# Substitutions in a nanobody against a Lactobacillus crispatus phage protein

The target is a phage protein from Lactobacillus crispatus, possibly one domain of it. The site is mostly loops, with acidic and aromatic side chains and exposed backbone.

Target sequence: MTKLKYYEASADNDNFAVVEATSPGQAKYKYIQGDVVPFFEGYDNSDCEFTEVRVRRLKKLDNFEPNDTFNILKTLITQYSWTFSDGFCELDDSSYSDESLRHYLEYGDVDFQED

Starting nanobody: QVQLQESGGGLVQAGGSLRLSCAASGGTDSIYTMAWFRQAPGKAREFAAGISWRRGRTDYEDSVKGRFTISRDNAKNTMYLQMNSLKPEDTAVYYCAAITRIYASPGPPLVEYDYWGKGTQVTVSS

The two are predicted to dock like this:
């Protein structure tokens, strides 16, 4: 049984996504085709040249299914320094709680306040 | 598609006050952050004040802090800038801007204001 492999992918450090792929080359191809893990679907990167795609191996995601959005995003934030921002508020490692991520996933809102 | 319209600019004496309005229309459910920027003649456009749309958290550039107050009325989809103790240095075109998506990246993302108003002139005389 082949273990899943994940890559961070971007178009010249813009429009970041996560891709499940067997190699860096396949990850670049999948990124351009929009074949990304479900949370990141909807990006149109079809105009991007293969050589412009930047990828990085995300080994800490390997035990997650592609639709395990909560654990994928938690790992991106707490283990890979990903930041989600509306330009005013940020969900990042320093502000992280499971409740803040659940709030973001339910409401699309990174402006979280504890009760 | 969000559209932004500023109003309330004009000529005012130093020490006076003005209140700017920015009415948002079209896809306003997608607004996360709104802000006022200003551009003085011959200078780059710069941030003046911002507000998170859902919770109303505010931030100000140091040069306006204590004199300007940003607020919002979500029922009217309108943002306001109350400008008190105006100085000649506050003379600028004031622009309303909005962020309508969440940005994500390893490290702090490069965030862009997606929509801009046409601006309103504020002139502060000595």
């Amino acid at each position: 049984m082949t273990k899943l492999k994940y890559y961070e992918a971007s178009a010249d450090n813009d429009n970041f996504a996560v891709v499940e792929a067997t190699s860096p080359g396949q990850a670049k191809y999948k990124y351009i085709q929009g074949d990304v893990v479900p949370f990141f679907e909807g990006y149109d990167n079809s105009d991007c040249e293969f050589t412009e795609v930047r990828v990085r191996r995300l080994k800490k995601l390997d035990n997650f299914e592609p639709n395990d959005t909560f654990n994928i995003l938690k790992t991106l934030i707490t283990q890979y320094s990903w930041t989600f921002s509306d330009g005013f508020c940020e969900l990042d490692d320093s502000s992280y709680s499971d409740e803040s991520l659940r709030h973001y996933l339910e409401y699309g809102d990174v402006d979280f306040q504890e009760d | 598609q969000v559209q932004l319209q500023e109003s309330g600019g004009g000529l005012v004496q130093a020490g006076g006050s003005l209140r700017l309005s920015c009415a948002a229309s079209g896809g306003t459910d997608s607004i996360y952050t709104m802000a006022w920027f200003r551009q003085a003649p011959g200078k780059a456009r710069e941030f003046a004040a911002g507000i998170s749309w859902r919770r109303g958290r505010t931030d100000y550039e140091d040069s306006v802090k204590g004199r300007f107050t940003i607020s919002r009325d979500n029922a009217k989809n309108t943002m306001y800038l109350q400008m008190n103790s105006l100085k000649p240095e506050d003379t600028a075109v004031y622009y309303c801007a909005a962020i309508t998506r969440i940005y994500a990246s390893p490290g702090p993302p490069l965030v862009e204001y997606d929509y801009w108003g046409k601006g309103t002139q504020v002139t502060v005389s000595s």

Every structure and outcome here comes from structure prediction, and nothing is measured in an assay. Each variant is built on and compared with the incumbent, the best design so far. Numbering is sequential along each chain, not an antibody scheme, and residues are the nanobody's unless marked as the target's.

## I51→F and S52→M

Q: In CDR2, I51 grazes target F88, while S52 rests against it and hydrogen-bonds to target D111. What do I51→F and S52→M do?

A: The variant ranks worse. F51 stays peripheral, and M52 touches target F88, C89 and D111 without the hydrogen bond. Added bulk may not compensate for the missing hydroxyl.

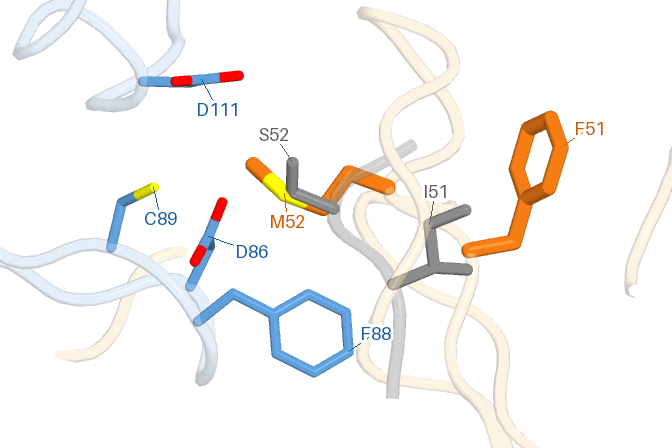
S52→M and I51→F near target F88, C89 and D111, with old side chains gray, new ones orange and target residues blue. Only one of the repeated predictions is pictured each time, with dashes for its possible hydrogen bonds; the text counts only contacts that most of the models share.

## Y32→D, D59→S and R101→F

Q: CDR1's Y32 contacts target D86 and hydrogen-bonds to target G108's backbone, CDR2's D59 touches target F88, and CDR3's R101 skims the surface. How do Y32→D, D59→S and R101→F fare?

A: They come out far behind in the prediction. S59 keeps its contact and F101 remains marginal, but D32 and R54 lose their hydrogen bonds. Repulsion between D32 and target D86 may contribute.

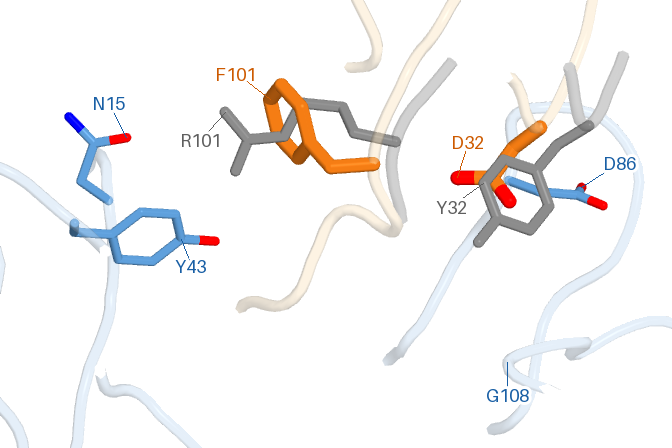
R101→F and Y32→D near target N15, Y43, D86 and G108.

## T33→D, I102→T and S105→N

Q: T33 hydrogen-bonds to target D86's backbone and touches target F88. I102 nestles among target F84–D86, Y104 and V110. S105 meets target F16 and pairs backbones with target T83. What follows from T33→D, I102→T and S105→N?

A: The variant ranks far worse and cannot be placed reliably. Weaker hydrophobic contact at 102 and an added acid near target D86 are possible causes.

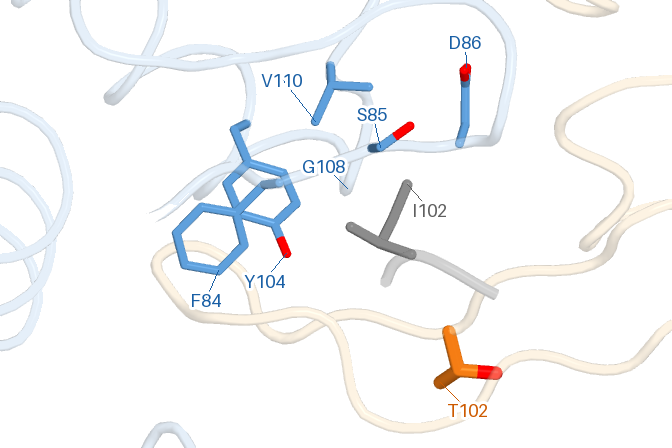
I102→T, laid onto the incumbent's pose, near target F84, D86, Y104 and V110.

## S105→V and P106→F

Q: Next to S105, which contacts target F16 and T83, P106 lies against target E8, F16 and W82. What about S105→V and P106→F?

A: The pair is predicted to be strongly deleterious, leaving the binding mode uncertain. Branching at 105 or losing proline's rigidity may disturb CDR3.

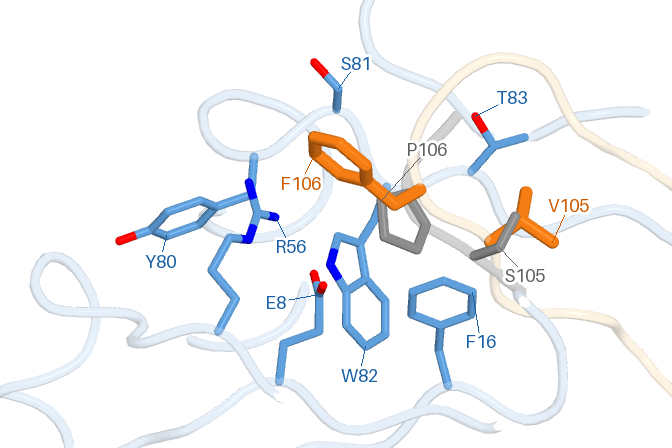
P106→F and S105→V near target E8, F16, W82 and T83.

## T33→K, Y103→N and P109→N

Q: T33 contacts target D86 and F88, Y103 pairs backbones with target S85, and P109 covers target T83 and S85. How do T33→K, Y103→N and P109→N compare?

A: They rank far worse, with no dependable placement. Lysine may be too long for position 33, though any of the three could be responsible.

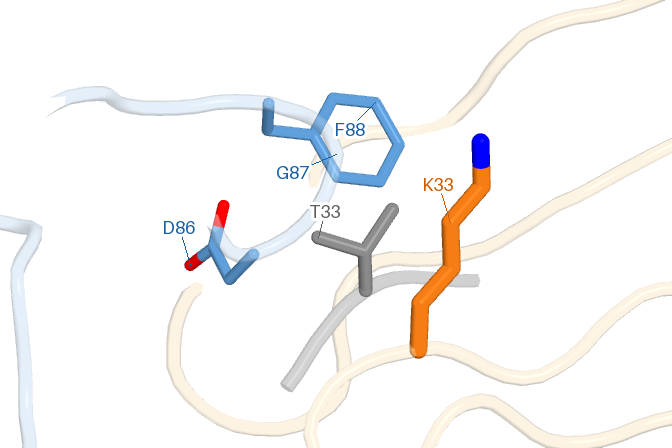
T33→K near target D86, G87 and F88.

## Y32→R

Q: Y32 touches target D86 and bonds to target G108's backbone. What does Y32→R do alone?

A: It is predicted to be neutral, so the incumbent stays. R32 reproduces both interactions, suggesting that the ring is dispensable and positive charge adds little here.

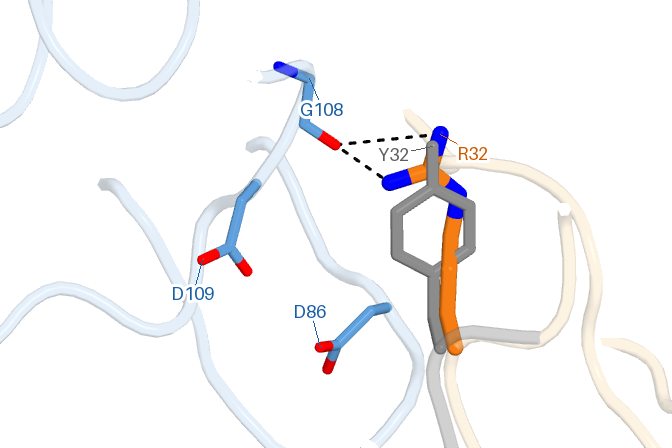
Y32→R near target D86, G108 and D109.

## P109→I

Q: P109 lies over target T83 and S85. Does P109→I matter?

A: The ranking is about the same, and proline is kept. Isoleucine covers the same residues, so another nonpolar side chain apparently suffices.

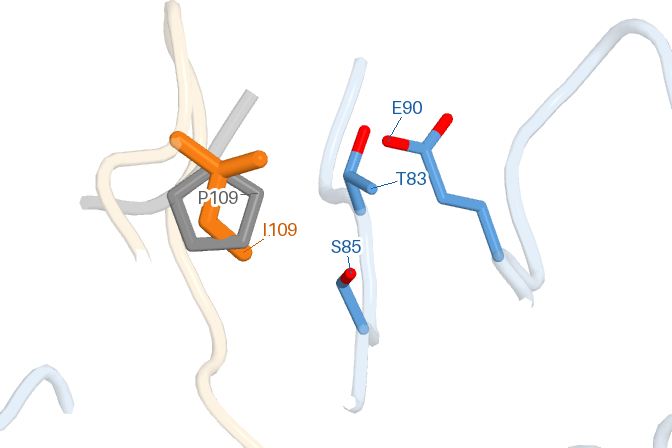
P109→I near target T83, S85 and E90.

## T33→R

Q: T33 bonds to target D86's backbone and touches target F88. What is the effect of T33→R?

A: It is predicted to impair binding. R33 forms a salt bridge with target D86 but gives up the backbone hydrogen bond. A short hydroxyl side chain seems to suit this spot better than a charged one.

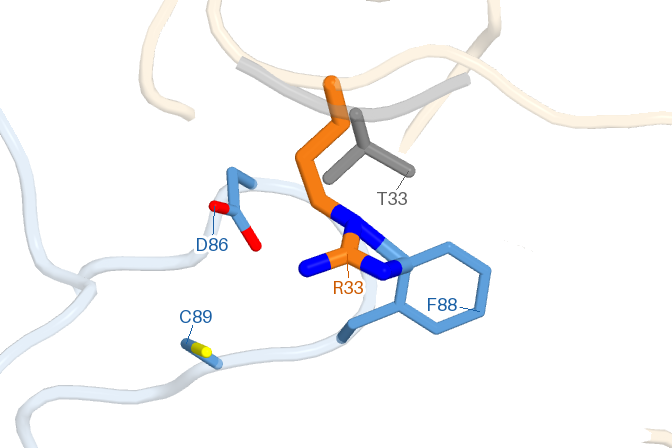
T33→R near target D86, F88 and C89.

## Y103→D, A104→H and V111→A

Q: Y103 pairs backbones with target S85, A104 touches target W82 and F84, and V111 meets target G87. What comes of Y103→D, A104→H and V111→A?

A: They are predicted to be neutral and are not adopted. D103 keeps the backbone pairing, while H104 bonds to target F16's backbone and reaches target F40 and Y43. A111 loses contact and E112 nears target D14, a like charge, perhaps cancelling the gains.

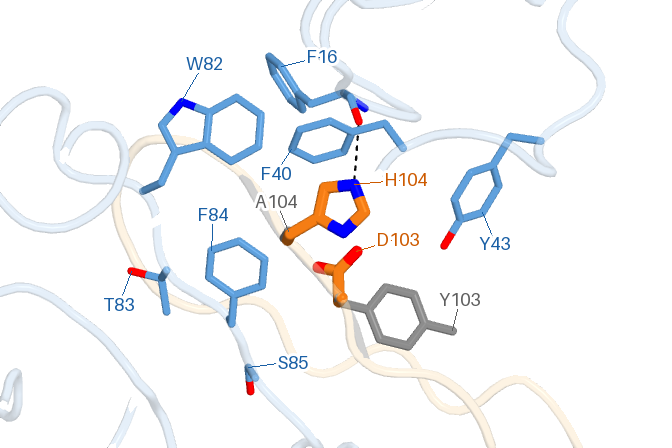
A104→H and Y103→D near target F16, F40, Y43, W82 and S85.

## Y32→F and G107→K

Q: Y32 bonds to target G108's backbone, and G107 pairs backbones with target S81. How do Y32→F and G107→K rank?

A: About level, so the incumbent stands. Both hydrogen bonds go, but F32 and R54 engage target D109, the latter by a salt bridge, and K107 touches target N13. These exchanges may balance.

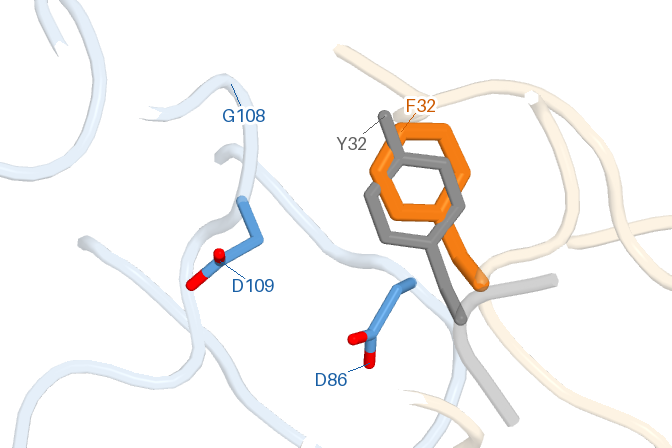
Y32→F near target D86, G108 and D109.

## G50→S, D59→P and I99→L

Q: G50 brushes target F88, D59 leans on it, and I99 contacts target D86 and G87. What happens with G50→S, D59→P and I99→L?

A: The variant comes out behind in the prediction. S50, P59 and the unchanged T33 all lose target F88, and L99 keeps only target D86. T33 and R55 also lose hydrogen bonds, suggesting a looser fit around that loop.

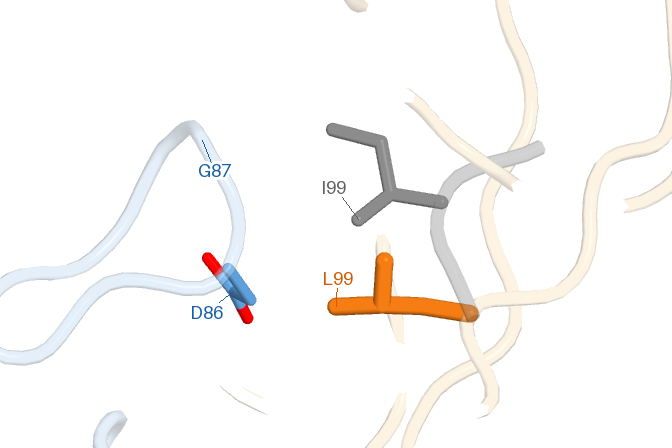
I99→L near target D86 and G87.

## A104→P

Q: A104 sits against target W82 and F84. What does A104→P do?

A: It is predicted to be beneficial and joins the incumbent. P104 also reaches target F40 and Y43, although Y103 loses its backbone pairing with target S85. The compact ring probably fills this aromatic pocket better and may stiffen CDR3.

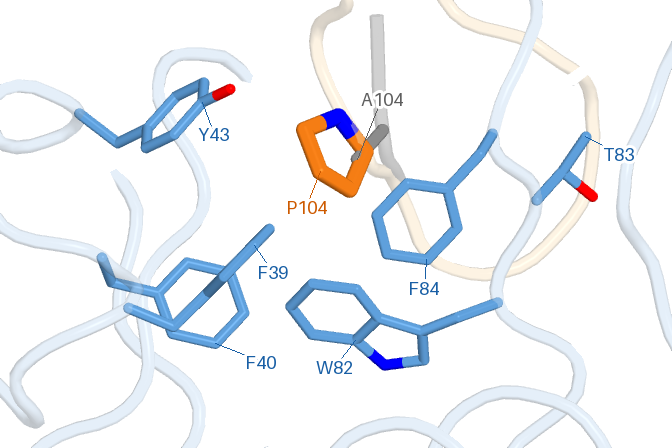
A104→P among target F39, F40, Y43, W82 and F84.

## I99→G, I102→P and Y103→I

Q: I99 now only skims target D86 and G87, I102 contacts target F84–D86 and V110, and Y103 touches target Y43. What about I99→G, I102→P and Y103→I?

A: They rank far worse. G99 loses contact, I103 shifts to target F39 and F40, and P102 no longer covers target F84, S85 or V110. Losing that hydrophobic anchor is a plausible cause.

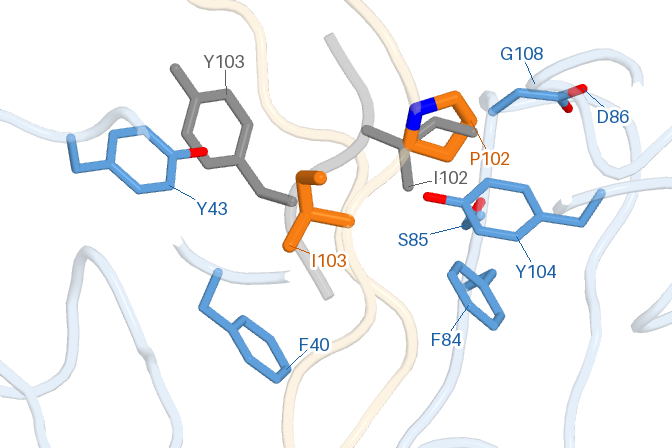
I102→P and Y103→I near target F40, Y43, F84 and D86.

## R55→E and E112→R

Q: CDR2's R55 has a salt bridge and hydrogen bond to target D111, while CDR3's E112 sits near target D14. How do the charge reversals R55→E and E112→R fare?

A: Together they are predicted to improve binding, and both are carried forward. R112 turns repulsion into a salt bridge with target D14. E55 faces like charges at target D109 and D111, and R54 loses its salt bridge, so the benefit more likely comes from 112, though neither substitution is tested alone.

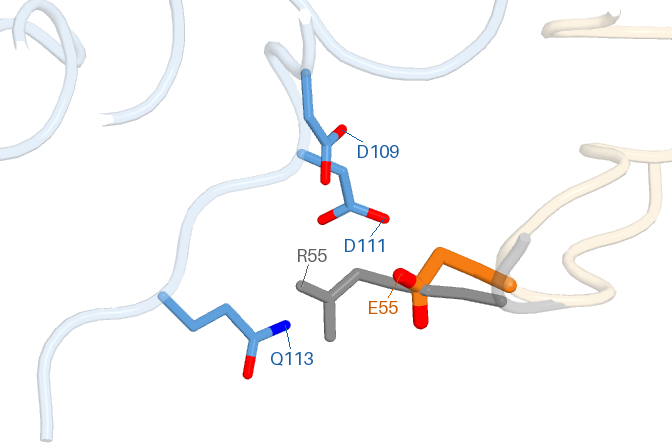
R55→E near target D109, D111 and Q113.

## Y32→H, G50→S and P104→I

Q: Y32 contacts target D86 and G108, G50 grazes target F88, and P104 occupies the aromatic pocket. What results from Y32→H, G50→S and P104→I?

A: The variant falls far behind in the prediction. H32 loses target G108, S50 touches target F88, and I104 trades target F40 and Y43 for F39. R101 and I102 lose backbone hydrogen bonds, perhaps because CDR3 changes shape without its proline.

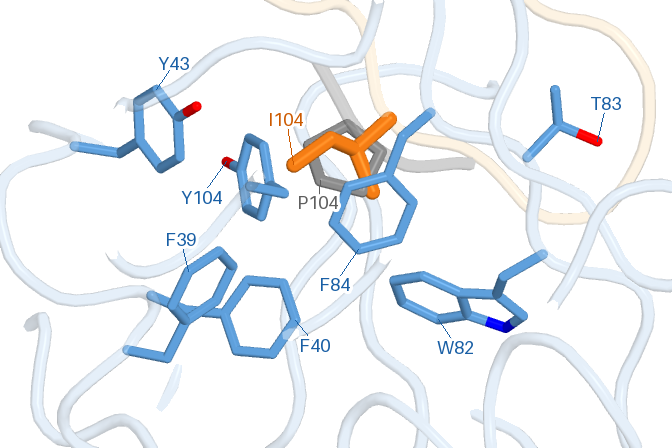
P104→I among target F39, F40, Y43, W82 and F84.

## Y32→Q, S105→Y and L110→R

Q: Y32 meets target D86 and G108, S105 contacts target F16 and T83, and L110 brushes target D14 and F16. What do Y32→Q, S105→Y and L110→R do?

A: The variant ranks better and becomes the incumbent. Y105 keeps serine's contacts and hydrogen-bonds to target D14, while R110 bonds to target N13's backbone. Q32 moves to target D109, where R54 regains its salt bridge. Long hydrogen-bond donors seem to suit the target's polar N13–N15 loop, but the credit cannot be divided.

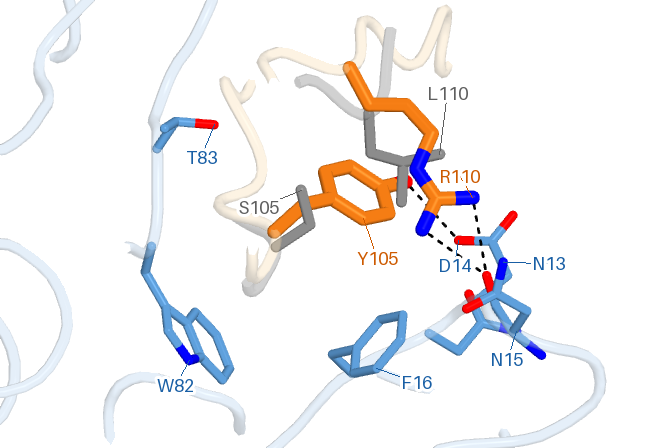
S105→Y and L110→R near target N13, D14, F16 and T83.

## I51→W, P104→V and G107→Q

Q: I51 skims target F88, P104 now contacts target F39, W82 and F84, and G107's backbone bonds to target S81 and T83. How do I51→W, P104→V and G107→Q fare?

A: They are predicted to be strongly deleterious, and no reliable complex emerges. Losing proline or crowding CDR2 with tryptophan could explain it.

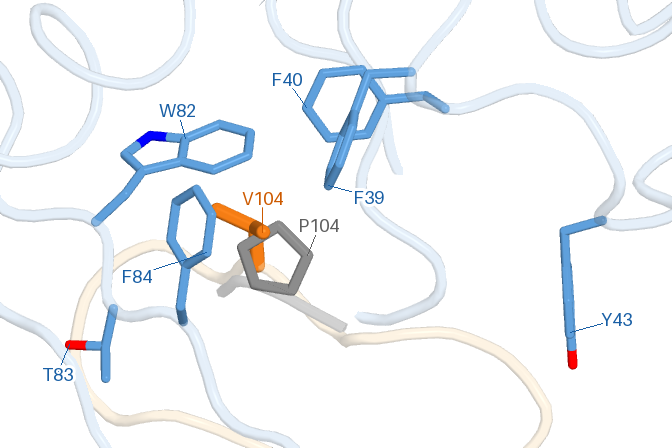
P104→V among target F39, F40, Y43, W82 and F84.

## The final design

The best design carries Y32→Q, R55→E, A104→P, S105→Y, L110→R and E112→R. It ranks far better than the start, with a confidently predicted interface.

Final nanobody: QVQLQESGGGLVQAGGSLRLSCAASGGTDSIQTMAWFRQAPGKAREFAAGISWREGRTDYEDSVKGRFTISRDNAKNTMYLQMNSLKPEDTAVYYCAAITRIYPYPGPPRVRYDYWGKGTQVTVSS

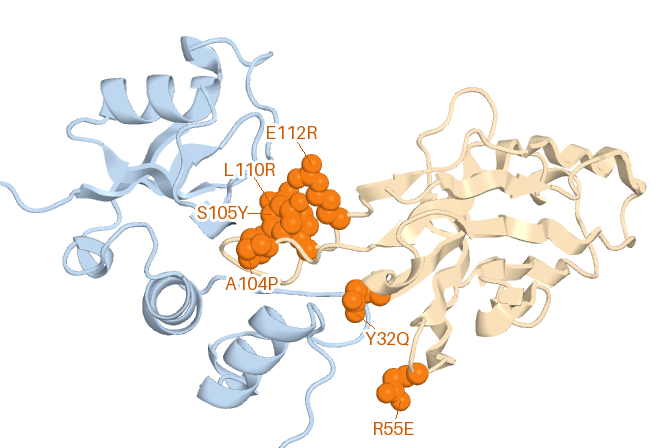
The final complex, with the target pale blue, the nanobody pale orange and substituted side chains as orange spheres.

## What this target wants

The predictions favor a CDR3 that runs along target S81–D86, with hydrophobic I102 as an anchor, compact P104 in the aromatic pocket and P106 against target F16 and W82. Near the target's N13–N15 loop, they favor hydrogen-bond donors and positive charge, as in Y105, R110 and R112.

Around target D86 and F88, they favor the small hydroxyl side chains of T33 and S52, while R54 and R57 pair with target D109 and D111. Position 32 accepts several side chains, and 109 tolerates isoleucine.

The predictions disfavor charge at 33, most clearly arginine. Bulky aromatics at 51, serine at 50, replacements for I102 and branched side chains at 104 also accompany poorer rankings, though only in combination with other substitutions.